# Minibinder variants against a GmrSD domain protein

The target was a GmrSD restriction endonucleases C-terminal domain-containing protein from Nocardiaceae.

Target sequence (possibly a single domain): MFDSAPALAKLATLAVKGRAPKTGYTEQFGPSGSDDNGVEGGHNGCDPRNDILRRDLVDLTYKSSTRDCVVATGTLDDTYTGTTIAFVRGQDTSTAVQIDHVFALSDAWQKGAQQPSPEQRRDLANDPRNLQAVDGPTNSKKSDSDAASWLPPNKSYRWTYVSRQIDVKALYRLWVTQAEKDAMSQVPHSC

Starting minibinder: QLDYTDKSKEGRKERSDKLIQLAHNGKAKEFIEVYRKLSKKDRKYVKKMGKYFPNAPDLIEIAER

Structure prediction before any mutation:
């Protein structure tokens, strides 16, 4: 049993607007000509992918001589599918587990992320509240869809998924489309 | 079809965007093949993109052996 009221109240505070043009997206979420190497992790310099793998996987082993920064193997109880996935680092195996931007960056660009500073966009891209390890094939199907176009096949995760998108949107002053808001509002009614 | 000799900002962006797409879609072999054809400048650019698109870094490391 979950309480949907807090996230629904937060959803009601979000601006409702249409999509902005997608043009310029990769130029603004990538290196924009300035060298923005600033906010790489604190002391250790571990990369965001491995930070999220360490957070989300269990039964981890690490690549030797990496001070436990680089995950070699682990097990993912995947929230998007509800299945258990073995992670093994390697050419043919690493992509079985992907790191998803829960609120996709391309979608965010169309829904208010053109307005913030480059630093704030970098923060959105690297915010662990907007990141999770998931089944790779399922992540590919999600692509940059919003909640009106795609929800996790694992129905029991859908409200958590939507709530994370709402939280990120509120944190970064990003909006919803009407279709997106309607879809998000319906998720508590589908169990 | 990528033009690896195109040194323009647009060409570099096109090659980088392709790699990000390949990583997102789990096309590891294609990613590695394209990455290995890149210039030093292209590789530096793609590595910076990995700060925004976290599925590229593992494949980059593998491609560099």
């Amino acid at each position: 049993m979950f309480d949907s009221a807090p996230a629904l109240a937060k959803l009601a505070t979000l601006a409702v607007k249409g999509r902005a043009p997608k043009t310029g997206y990769t130029e603004q979420f990538g290196p924009s000509g300035s060298d923005d190497n600033g906010v790489e992790g604190g002391h250790n310099g571990c990369d965001p992918r491995n930070d999220i793998l360490r957070r989300d996987l269990v039964d981890l082993t690490y690549k030797s001589s990496t001070r436990d920064c680089v995950v070699a193997t682990g097990t993912l109880d995947d929230t998007y599918t509800g299945t258990t996935i073995a992670f093994v680092r390697g050419q043919d195996t690493s992509t079985a587990v992907q790191i998803d931007h829960v609120f996709a960056l391309s979608d965010a660009w169309q829904k208010g992320a053109q307005q913030p500073s480059p630093e704030q966009r970098r923060d959105l891209a690297n915010d662990p509240r907007n990141l999770q390890a998931v089944d790779g094939p399922t992540n590919s199907k999600k692509s940059d869809s919003d909640a009106a176009s795609w929800l996790p096949p694992n129905k029991s995760y859908r409200w958590t998924y939507v709530s994370r998108q709402i939280d990120v949107k509120a944190l970064y002053r990003l909006w919803v489309t009407q279709a997106e808001k309607d879809a998000m509002s319906q998720v508590p009614h589908s169990c | 079809q990528l033009d690896y000799t195109d040194k323009s900002k647009e060409g570099r962006k096109e090659r980088s965007d392709k790699l990000i797409q390949l990583a997102h879609n789990g096309k590891a072999k294609e990613f590695i093949e394209v990455y290995r054809k890149l210039s030093k400048k292209d590789r530096k650019y793609v590595k910076k993109m990995g700060k925004y698109f976290p599925n590229a870094p593992d494949l980059i490391e593998i491609a560099e052996r």

Every structure and binding outcome here came from a computed prediction, and none was measured.

1. Q21D/H24F changed helix 1 of the binder, where Gln21 had no steady contact and His24 made backbone hydrogen bonds to target Gln98 and Ser140. The variant came out ahead of the start in the prediction and became the current lead. In a shifted pose, Asp21 hydrogen-bonded to target Tyr25, and Phe24 lay against target Tyr25, His101 and Leu105. A phenyl ring probably suited that partly nonpolar patch, though the two swaps were not separated.

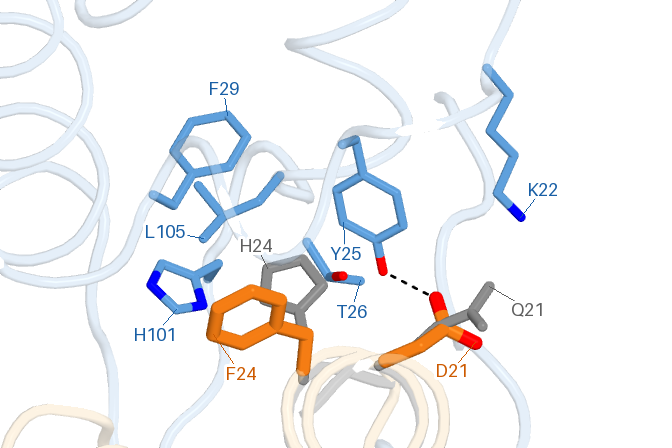
Q21D/H24F, with the old binder laid onto the new pose, old side chains in gray, new ones in orange, and target residues including Tyr25, His101 and Leu105 in blue. In every panel, a dashed line is a polar contact in that particular model; a bond that most other predictions lack is treated as absent in the text.

2. K27S/R65S shortened two binder loop residues: Lys27, which hydrogen-bonded to the backbone of target Ser140, and Arg65, which rested on target Gln91. The prediction put it behind the current lead. Ser65 hydrogen-bonded to Gln91, but Ser27 only grazed Ser140, and binder Asn55 came off target Gln98. Serine may have lacked the reach needed at position 27.

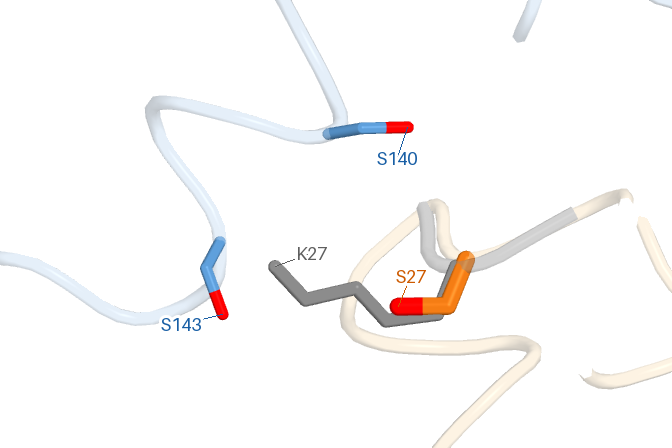
K27S beside target Ser140 and Ser143.

3. N25Y replaced binder Asn25, which sat at the end of helix 1 against target Ser143 and Asp144. This variant fell far behind in the prediction. No reliable pose emerged, possibly because the ring was too bulky for that polar loop.

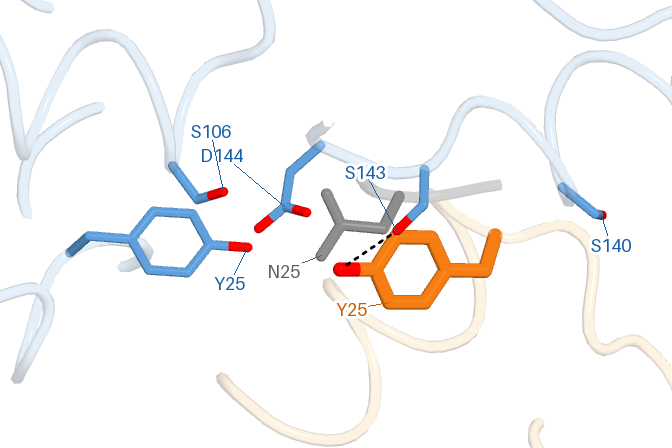
N25Y on the binder, with target Tyr25, Ser140, Ser143 and Asp144.

4. K27T/N55D altered two binder residues that hydrogen-bonded to the target backbone: Lys27 at Ser140, and Asn55 of helix 4 at Ile99. Asn55 also touched target Gln98. The pair came out far behind in the prediction. The binder could not be placed with confidence, so no contacts were available to show which swap mattered.

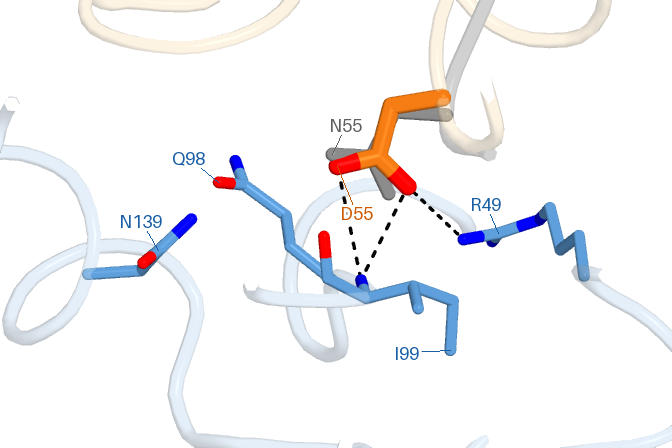
N55D near target Arg49, Gln98 and Ile99.

5. D58S removed a charge from helix 4, where binder Asp58 formed salt bridges with target Arg49 and Arg89. It came out ahead in the prediction and was carried forward. Ser58 still touched Arg49, while binder Met49, Tyr52 and Phe53 gained contacts with target Glu27, Asn126 and Ala125, respectively. A smaller, neutral residue may have let the binder settle in a way that outweighed the lost bridges.

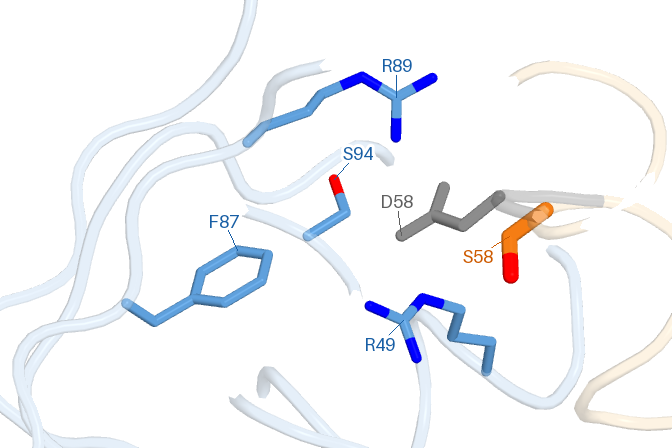
D58S with target Arg49, Phe87, Arg89 and Ser94.

6. N55T put threonine in place of binder Asn55, which hydrogen-bonded to the backbone of target Ile99. The prediction left it far behind the current lead. Its pose was uncertain, and a short, branched side chain may have been unable to keep that bond.

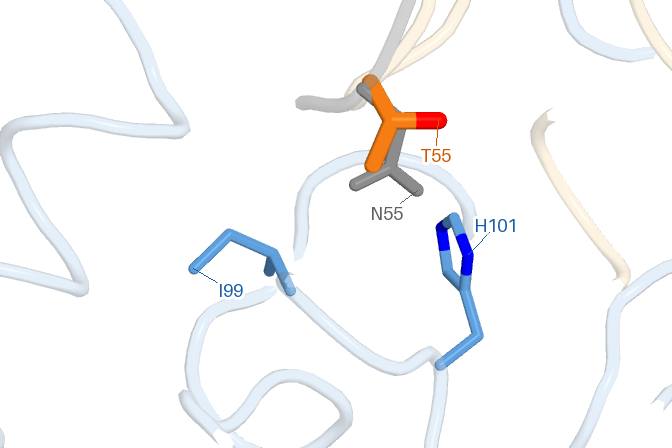
N55T laid onto the earlier design's pose, near target Ile99 and His101.

7. K13L/F24L placed two leucines in helix 1. Binder Lys13 had only brushed target Glu27, whereas Phe24 had covered target Tyr25, His101 and Leu105. In the prediction, the variant finished far behind. The binder sat differently, with Leu13 on target Arg89 and Gly90, and Leu24 on target Arg49, Ile99 and His101. Either the lost ring or the new nonpolar surface at position 13 could have caused the move.

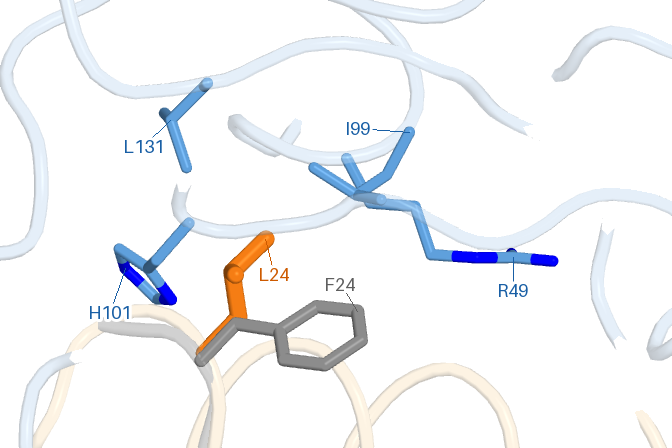
F24L, with the old binder laid onto the new pose, among target Arg49, Ile99, His101 and Leu131.

8. Y52M changed the loop after helix 3, where binder Tyr52 touched target Gly38 and hydrogen-bonded to the backbone of target Val39. Its own backbone bonded to target Asn126. The swap came out far behind in the prediction. The pose shifted, Met52 touched only target Pro31, and binder Met49 and Phe53 each lost a contact. A flexible chain without a ring or hydroxyl probably held this loop less well.

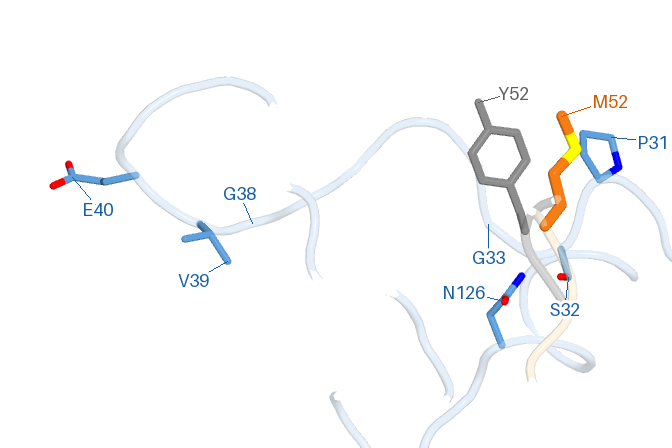
Y52M with target Pro31, Gly38, Val39 and Asn126.

9. K13L/N25D replaced binder Lys13, at the fringe of target Glu27, and binder Asn25, which lay against target Ser143. The prediction placed the pair far behind. No dependable pose was found. Asp25 might have been repelled by target Asp144, but K13L was also present in variant 7 and could have contributed.

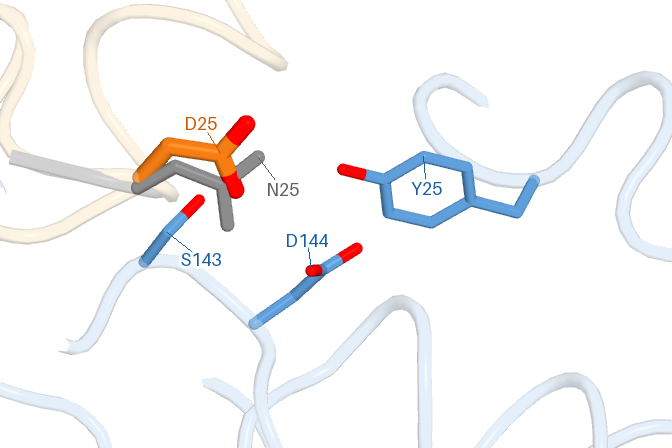
N25D laid onto the earlier design's pose, near target Tyr25, Ser143 and Asp144.

10. A28T/N55W enlarged binder Ala28, which touched target Thr95 from helix 2, and binder Asn55, the partner of the target's Ile99 backbone. This variant ended far behind in the prediction. It had no convincing pose. Crowding by tryptophan was a plausible cause, although neither swap was tested alone.

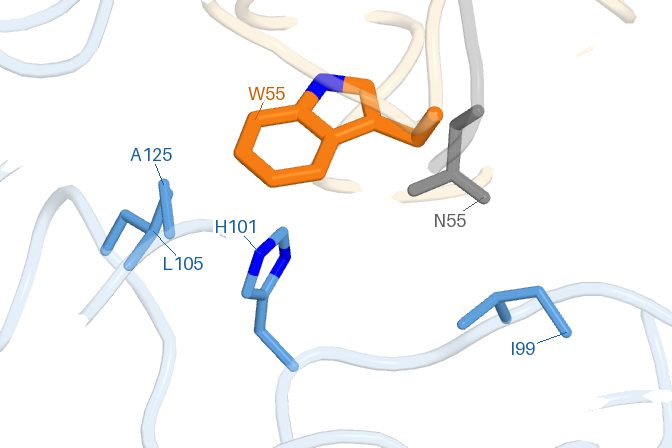
N55W laid onto the earlier design's pose, with target Ile99, His101, Leu105 and Ala125.

11. F53I/N55D changed binder Phe53, a loop residue against target Phe29, Gly30 and Ala125, and binder Asn55, still bonded to the backbone of target Ile99. It came out ahead in the prediction and became the current lead. Ile53 made no steady contact, but Asp55 kept the backbone bond, touched target Gln98 and Ile99, and formed a salt bridge with target Arg49. N55D may have fared differently than in variant 4 because Lys27 was retained, or because Asp58 no longer competed for Arg49. The share due to F53I remained unknown.

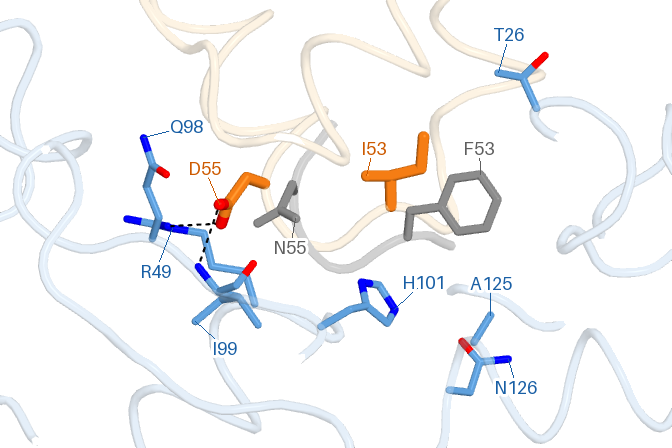
F53I/N55D with target Arg49, Gln98, Ile99 and Ala125.

12. D21E lengthened binder Asp21, which had a salt bridge to target Lys22 and a hydrogen bond to target Tyr25. The variant dropped far behind in the prediction. No pose could be trusted. Since the charge was unchanged, the exact reach of the carboxylate probably mattered.

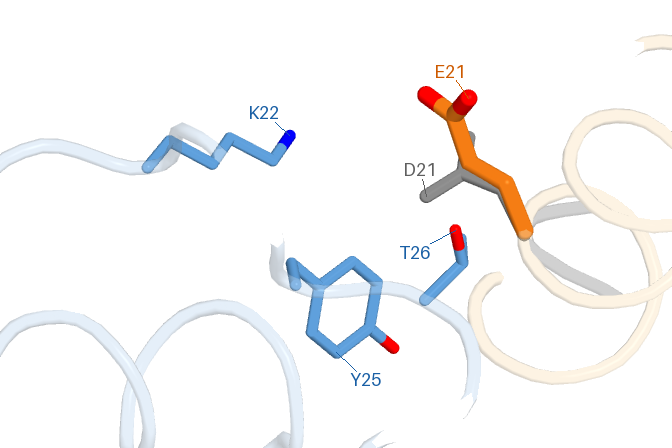
D21E beside target Lys22, Tyr25 and Thr26.

13. A28L/Y52F enlarged binder Ala28, next to target Thr95, and removed the hydroxyl of binder Tyr52. That tyrosine now hydrogen-bonded to the backbone of target Thr26 and lay over target Phe29, Gly30 and Pro31. The prediction had the pair far behind. Leu28 touched target Thr95 and Gln98, binder Gly26 lost its backbone bond to Gln98, and Phe52 moved to target Arg122. The missing hydroxyl, the added bulk or both may have been responsible.

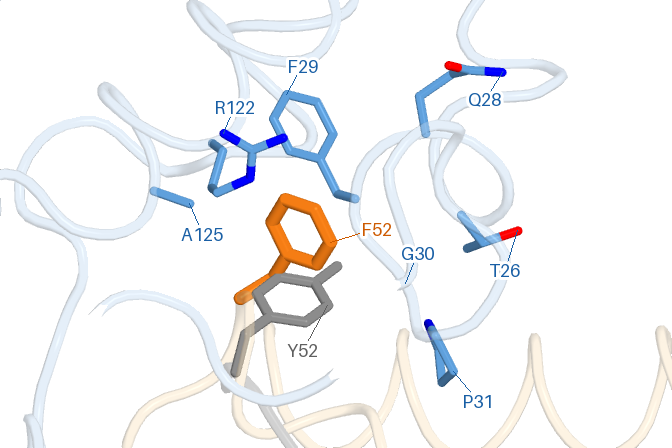
Y52F with target Thr26, Phe29, Pro31 and Arg122.

14. D17H replaced binder Asp17 in helix 1, which hydrogen-bonded to target Thr26 and sat near the like charge of target Glu27. It came out far behind in the prediction. His17 touched both residues in a shifted pose, without the hydrogen bond. Keeping that bond seemed to matter more than relieving the repulsion.

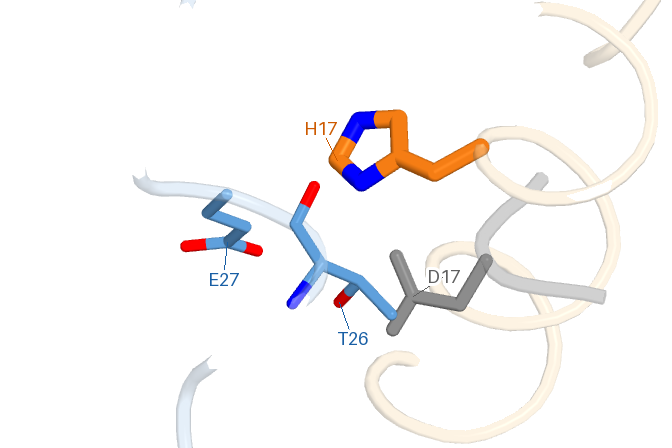
D17H next to target Thr26 and Glu27.

15. F24R put a charged residue where binder Phe24 met target Tyr25, His101 and Leu105. The variant came out about level in the prediction, and the current lead was kept. Arg24 lay against Tyr25 and Leu105 and hydrogen-bonded to the backbone of target Thr26. That bond may have offset the lost contact with His101, and another lost between binder Ile20 and Thr26.

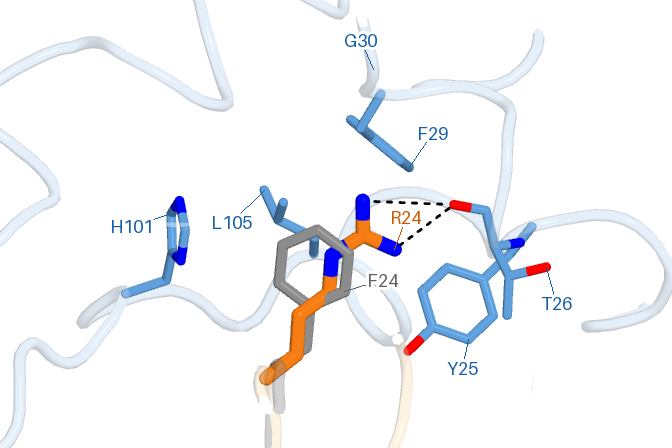
F24R with target Tyr25, Thr26, His101 and Leu105.

The best design overall was variant 11, carrying Q21D/H24F/F53I/N55D/D58S. It came out far ahead of the start in the prediction, with a confidently modelled interface.

Final sequence: QLDYTDKSKEGRKERSDKLIDLAFNGKAKEFIEVYRKLSKKDRKYVKKMGKYIPDAPSLIEIAER

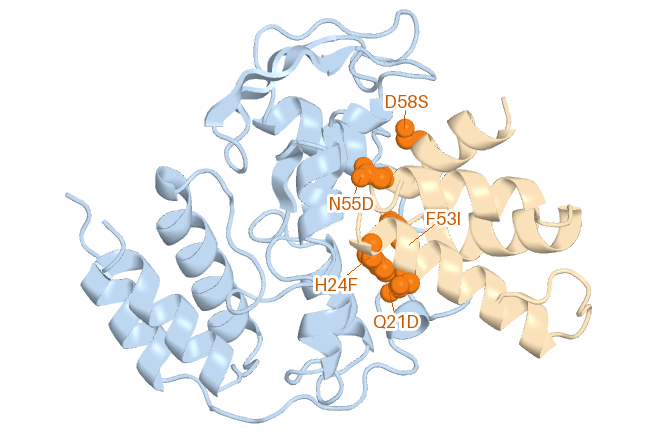
The whole final complex, with the target in pale blue, the binder in pale orange and the side chains that differ from the start as orange spheres.

Against this target, the predictions favored short acids at binder positions 17 and 21, facing target Thr26, Lys22 and Tyr25. Position 24 did best with a large side chain against target Tyr25 and Leu105, either phenylalanine or arginine. Tyrosine was preferred at 52, with its ring on target Phe29 to Pro31 and a hydrogen bond to the Thr26 backbone. In helix 4, the favored pairing was Asp55, engaging target Arg49 and the Ile99 backbone, with a small, neutral Ser58. Binder Asn25, Lys27 and Ala28 were best left in place against target Ser143, Ser140 and Thr95, though the last two were changed only in paired swaps. A ring at 53 was dispensable alongside N55D.

The predictions disfavored histidine at binder position 17, a longer acid at 21, a bulky ring at 25, methionine at 52 and threonine at 55. Pairs containing leucine at 13, a larger residue at 28 or tryptophan at 55 also fell far behind.